# Shaping a nanobody against a bacterial core-binding domain protein

Target, a bacterial core-binding (CB) domain-containing protein: MCCTASKEAVHRTVQSYRDAWRLFLRFTAKRRKRPVADLELEDFTEADVLSFLNHIEHERHSTTITRNCRLAALRSFFSFVAEHEPLAAKQCAEVLHVPFKLAWLDSL

Starting nanobody: QVQLVESGGGSVQAGGSLRLSCAASGSNASKYTLGWYRQAPGKQRELVAAISSRGRTLYADFVKGRFTISRDNAKNTVYLQMNSLKPEDTAVYYCKAVFILRGADGGDLDYWGQGTQVTVSS

Residues are numbered sequentially along each chain, without an antibody numbering scheme. All structures and effects on binding were computed, and none was measured.

The site combined hydrophobic target residues (Trp21, Phe44, Phe77, Phe80), an acidic stretch (Glu40, Glu42, Asp43) and the segment from His84 to Leu87. The starting binder met the hydrophobic residues with CDR3 and the acidic stretch with CDR2. Each design was made from, and compared with, the best so far, called the reference.

## 1. p.Val98Leu

Binder Val98, in CDR3, only grazed target His84 and Glu85. Leucine was predicted to leave the binder holding the target more tightly, and this design became the reference.

The longer side chain rested against target Glu85, and the binder settled differently. Its Lys96 gained a salt bridge to Glu85 and its Ile100 reached target Trp21 and Phe44, while its Lys31 lost polar bonds to target Ala37 and Asp38. The benefit may have come as much from this repositioning as from leucine itself.

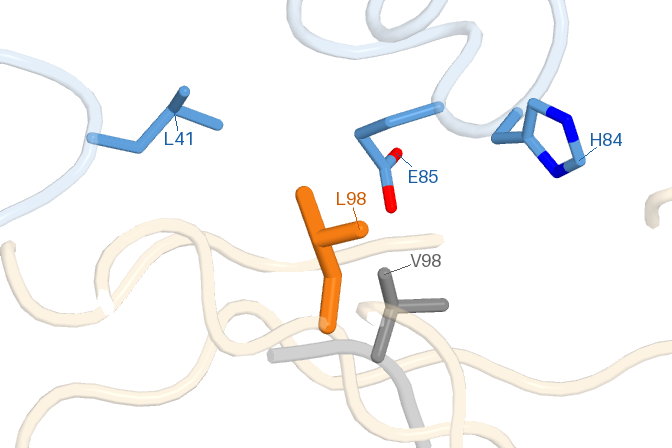
Position 98 in p.Val98Leu near target Leu41, His84 and Glu85, with the old side chain gray, the new one orange and target residues blue. Throughout, dashed lines are the polar contacts of just the one model drawn; the text counts only contacts that most of the models share.

## 2. p.Lys31Arg + p.Ala104Leu

In CDR1, Lys31 lay against target Asp38 and Glu40; in CDR3, the Ala104 backbone hydrogen-bonded to target Arg22. No net effect on binding was predicted, and the reference stood.

Arg31 bonded to the backbone of target Ala37 and Leu39, and Leu104 met target Trp21 and Phe77. Binder Lys96, however, lost its bonds to target His84 and Glu85, so gains and losses may have cancelled.

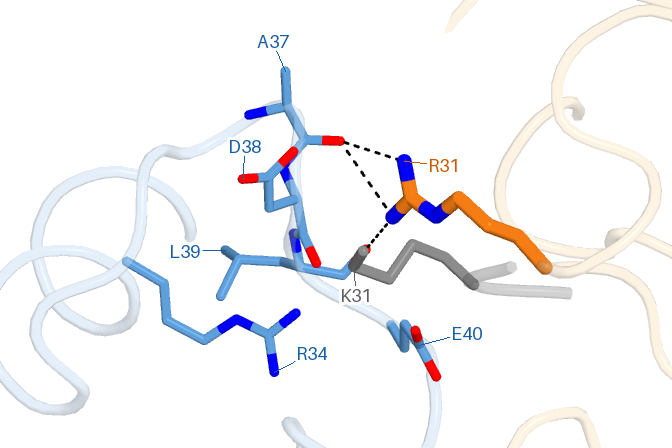
The p.Lys31Arg change beside target Ala37, Asp38, Leu39 and Glu40.

## 3. p.Thr57Ser + p.Leu58Ile + p.Ile100Asn

In CDR2, Thr57 brushed target Leu87, and Leu58 covered Pro86 and Leu87. In CDR3, Ile100 sat among target Trp21, Leu41, Phe44 and Phe77. The computed verdict on binding was much worse, and the changes were discarded.

The binder could not be placed reliably. Burying a polar asparagine among hydrophobic side chains was a plausible cause, although the CDR2 changes could have contributed.

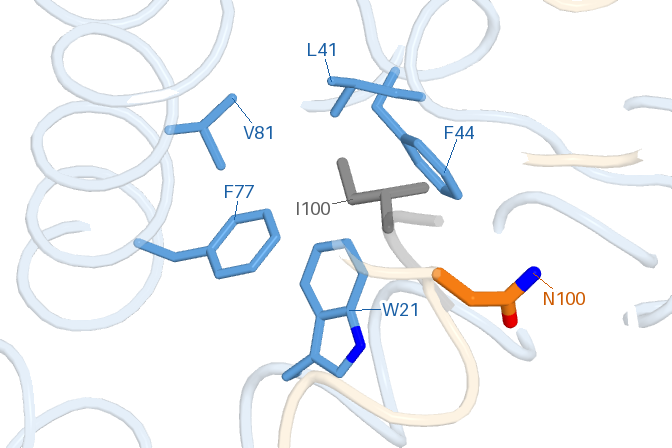
The p.Ile100Asn change with target Trp21, Leu41, Phe44, Phe77 and Val81.

## 4. p.Leu101Pro + p.Leu109Tyr

Within CDR3, Leu101 touched target Leu25, Ala37, Leu39 and Phe44, and Leu109 touched Phe77 and Phe80. The modelled binder held about as tightly as before, so the reference was retained.

Pro101 met target Trp21 and Phe77, with a backbone hydrogen bond to Trp21, while Tyr109 kept only Phe80. The loop seemed to have traded one set of hydrophobic contacts for another.

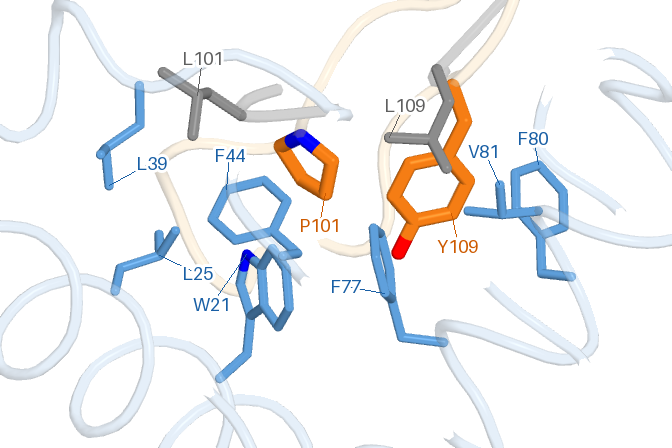
The changes p.Leu101Pro + p.Leu109Tyr near target Trp21, Leu25, Phe44, Phe77 and Phe80.

## 5. p.Lys96Arg + p.Arg102Ile + p.Asp105Pro

All three positions lay in CDR3. Lys96 bonded to the target His84 backbone and formed a salt bridge with Glu85, whereas Arg102 and Asp105 had no stable partner. The predicted result was stronger binding, and the design became the reference.

The binder reseated itself, with Ile102 against target Trp21, Leu41 and Phe44, and Pro105 against Phe77 and Phe80. Arg96 made only slight contact, but binder Thr33 gained a hydrogen bond to target Glu85. Exchanging idle charges for nonpolar side chains probably buried more hydrophobic surface, though no change was tested alone.

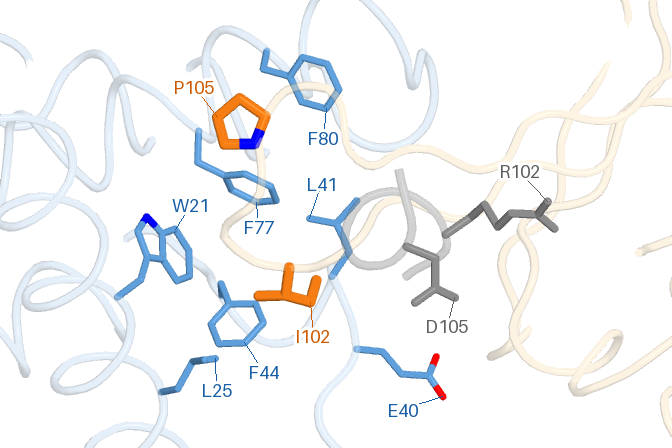
The changes p.Arg102Ile + p.Asp105Pro near target Trp21, Leu41, Phe44, Phe77 and Phe80, with the old binder laid onto the new pose.

## 6. p.Arg56Glu

Arg56, in CDR2, made only glancing contact with target Glu42 and Leu87. The computed verdict was a large loss of binding, and arginine stayed.

No dependable complex emerged. Glutamate probably introduced repulsion from the target's acidic stretch, suggesting that charge can matter even where direct contact is slight.

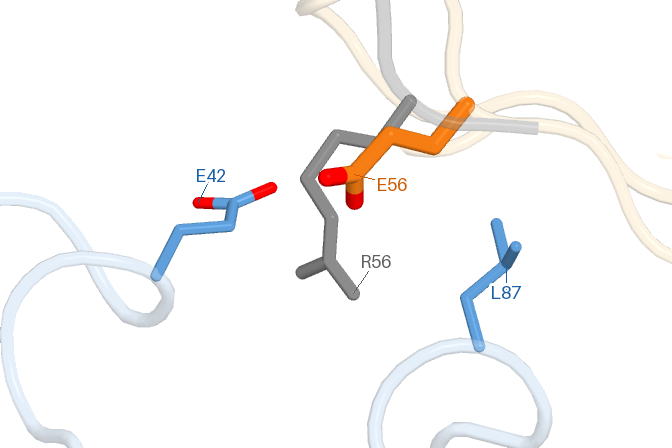
The p.Arg56Glu change beside target Glu42 and Leu87.

## 7. p.Ile51Thr + p.Thr57His + p.Gly103Lys

Ile51 and Thr57 in CDR2 skimmed target Leu87, and Gly103 in CDR3 skimmed Trp21 and Phe77. The changes were expected to leave binding far weaker and were dropped.

Thr51 and His57 remained marginal, while Lys103 reached target Val36. Binder Ile102 left target Trp21 for Leu39 and Glu40, and binder Ala50 lost target Leu87. A side chain at 103 may have distorted CDR3, but its effect was not isolated.

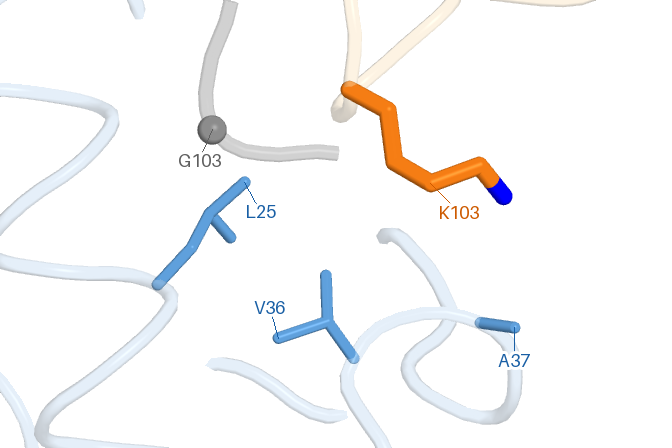
The p.Gly103Lys change near target Leu25, Val36 and Ala37, with the old binder laid onto the new pose.

## 8. p.Leu58Ala + p.Gly103Ser

Binder Leu58 covered target Pro86 and Leu87, and Gly103 lay at the edge of Trp21 and Phe77. Severe impairment of binding was predicted, so the reference was kept.

Ala58 no longer reached target Pro86, and Ser103 merely brushed Leu25. Binder Ile102 again stopped resting on target Trp21, though its backbone bonded to it. Lost coverage at 58, lost glycine flexibility at 103, or both could explain the decline.

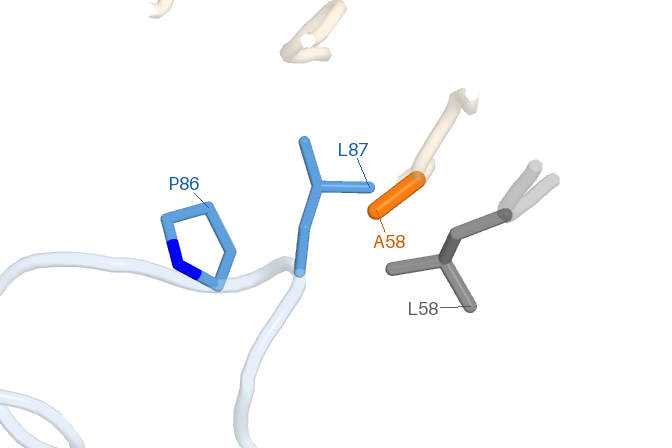
The p.Leu58Ala change beside target Pro86 and Leu87.

## 9. p.Thr57Phe

Binder Thr57 had only a faint contact with target Leu87. The computed verdict was steady binding, and threonine was retained.

Phe57 was equally peripheral. A larger hydrophobic side chain apparently offered little where it found no surface to bury.

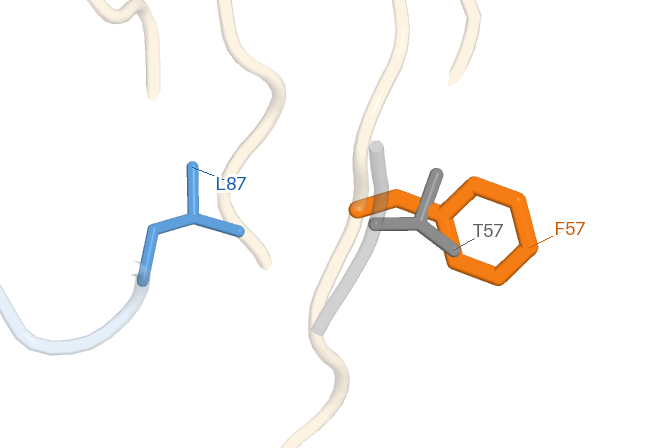
The p.Thr57Phe change near target Leu87.

## 10. p.Leu101Pro + p.Ala104Leu

Binder Leu101 now only grazed target Phe77, and Ala104 grazed Phe77 and Phe80. Together the changes were predicted to tighten binding, giving a new reference.

Both new residues stayed at the margin of target Phe77, but binder Ile100 gained target Leu41 and Phe80, and binder Ile102 gained Leu25. The pair probably helped by shaping the loop. Each change had appeared in a neutral design (2 and 4), with a different partner and an earlier CDR3, so context seemed to matter.

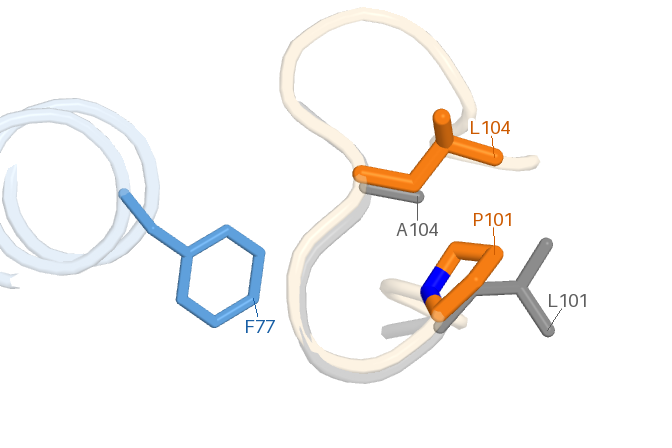
The changes p.Leu101Pro + p.Ala104Leu near target Phe77.

## 11. p.Arg54Phe + p.Arg56Met

In CDR2, Arg54 formed salt bridges with target Glu40 and Asp43, despite the like charge of target Arg34 nearby. Arg56 now paired with target Glu42 and bonded to the Leu87 backbone. Modelled binding fell sharply, and both arginines stayed.

Phe54 rested on target Glu42 and Met56 on Leu87, but the salt bridges were gone, as was the hydrogen bond from binder Ser52 to Glu42. Nonpolar contact appeared a poor substitute for complementary charge.

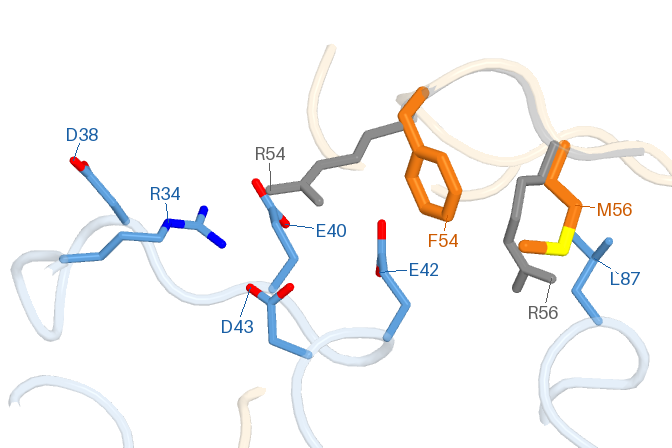
The changes p.Arg54Phe + p.Arg56Met near target Glu40, Glu42, Asp43 and Leu87.

## 12. p.Ile100His + p.Ile102Val + p.Pro105Ala

Binder Ile100 touched target Leu41, Phe77, Phe80 and Val81; Ile102 touched Trp21, Leu25, Glu40, Leu41 and Phe44; and Pro105 lay on Phe77 and Phe80. The predicted verdict on binding was far worse, and the reference stood.

The variant had no trustworthy placement. A more polar residue at 100 and smaller ones at 102 and 105 probably weakened the hydrophobic center, in unknown proportions.

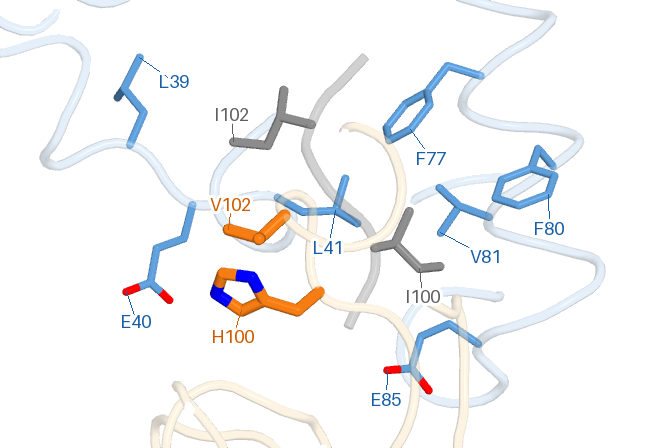
The changes p.Ile100His + p.Ile102Val near target Leu41, Phe77, Phe80 and Val81, with the variant laid onto the earlier pose.

## 13. p.Leu58Phe + p.Gly103Met

Binder Leu58 still spanned target Pro86 and Leu87, with Gly103 bordering Trp21 and Phe77. The variant was predicted to bind much less tightly and was set aside.

Phe58 lost target Pro86, as alanine had, suggesting that shape mattered more than bulk. Met103 reached target Arg18, but binder Ile100 lost target Leu41 and Ile102 lost Leu25. CDR3 had again been disturbed when glycine was replaced, though either change might have caused the decline.

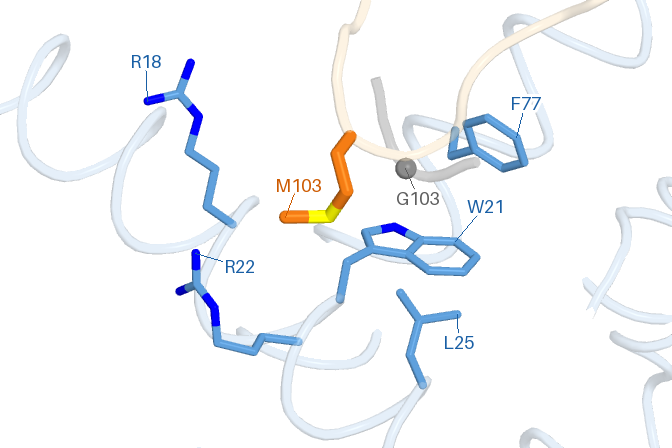
The p.Gly103Met change near target Arg18, Trp21, Arg22, Leu25 and Phe77.

## 14. p.Arg54Asp + p.Pro101Leu

Binder Arg54 bridged target Glu40 and Asp43, while Pro101 lightly touched Phe77. A steep loss of binding was computed, and neither change was kept.

The complex could not be modelled with confidence. Since earlier references had carried Leu101, the likelier cause was aspartate facing the target's carboxylates.

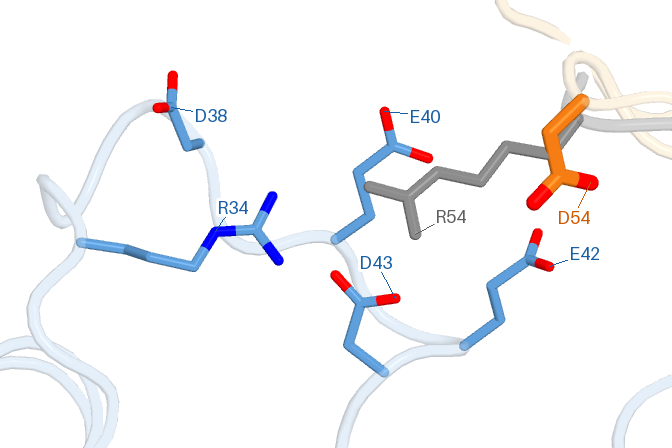
The p.Arg54Asp change near target Arg34, Glu40, Glu42 and Asp43, with the variant laid onto the earlier pose.

## 15. p.Thr33Ser + p.Asp108Ser

In CDR1, Thr33 lay against target Glu85 and hydrogen-bonded to it; in CDR3, Asp108 rested on target Phe80. The computed verdict was improved binding, and this design became the reference.

Ser33 kept the hydrogen bond, Ser108 kept the Phe80 contact, and binder Arg54 added a salt bridge to target Glu42. Removing a negative charge beside an aromatic ring may have helped, but the two changes were not separated.

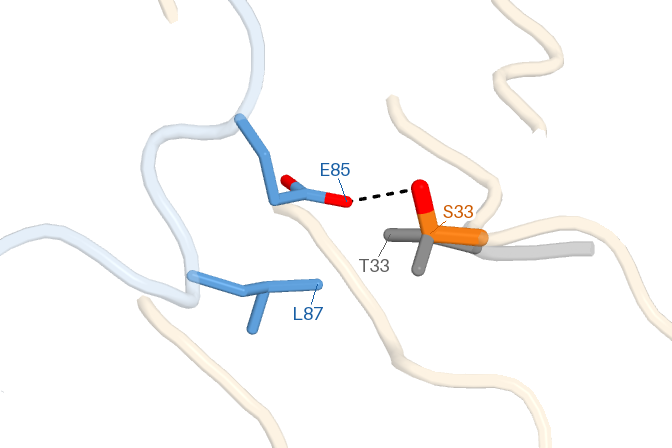
The p.Thr33Ser change beside target Glu85 and Leu87.

## 16. p.Arg54Tyr + p.Ile102Phe + p.Pro105Ile

Binder Arg54 paired with target Glu40, Glu42 and Asp43. Ile102 filled the surface around target Trp21, Leu41 and Phe44, and Pro105 met Phe77 and Phe80. Binding was predicted to weaken, so the reference remained.

Phe102 and Ile105 preserved those hydrophobic contacts, and Phe102 added target Leu39. Tyr54 merely leaned on target Glu40, and binder Ser52 lost its bond to Glu42. The missing salt bridges were the likeliest cause.

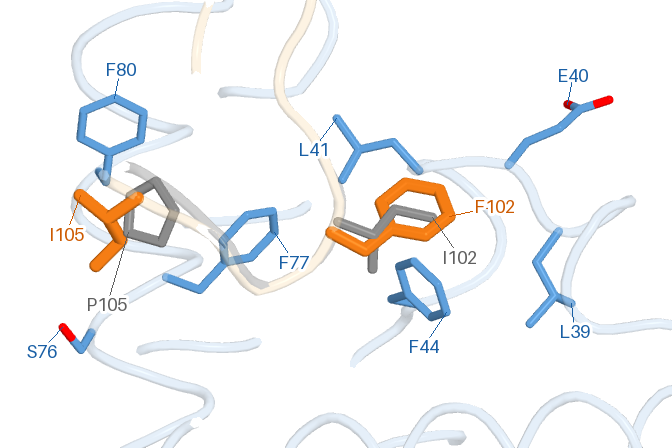
The changes p.Ile102Phe + p.Pro105Ile near target Leu39, Leu41, Phe44, Phe77 and Phe80.

## The resulting binder

Design 15 was the best overall, combining the changes from designs 1, 5, 10 and 15. It had a confidently modelled interface and was predicted to bind far better than the starting nanobody.

Final sequence: QVQLVESGGGSVQAGGSLRLSCAASGSNASKYSLGWYRQAPGKQRELVAAISSRGRTLYADFVKGRFTISRDNAKNTVYLQMNSLKPEDTAVYYCRALFIPIGLPGGSLDYWGQGTQVTVSS

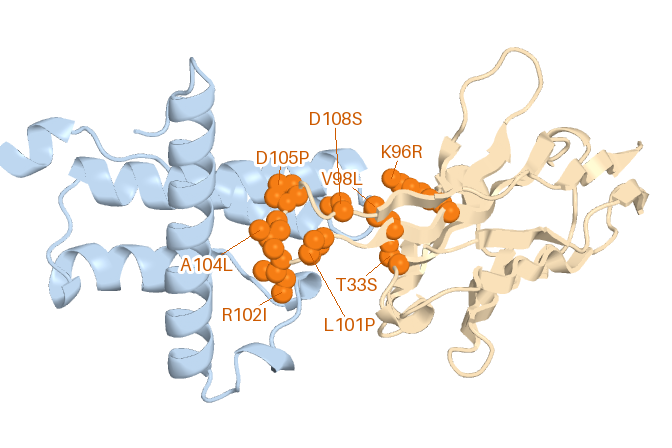
The final complex, with the target pale blue, the binder pale orange and side chains that differ from the start as orange spheres.

## What this target wants from a binder

The predictions favored a hydrophobic CDR3 face. Binder Ile100, Ile102 and Pro105 together covered target Trp21, Leu25, Leu41, Phe44, Phe77, Phe80 and Val81, with Pro101 and Leu104 apparently supporting the loop. Beside this surface, they favored positive charge in CDR2, where Arg54 and Arg56, joined by the Ser52 hydroxyl, engaged the target's acidic stretch at Glu40, Glu42 and Asp43.

Around target His84 to Leu87, the favored binder offered leucines at 58 and 98, a small hydroxyl at 33 for Glu85, and Arg96 for the His84 backbone. Neutral Ser108 bordered target Phe80.

The predictions argued most directly against negative charge at binder position 56. Designs that removed Arg54, put a polar residue at 100, or replaced Leu58 or Gly103 also fared badly, although always with accompanying changes, so those cautions are less certain.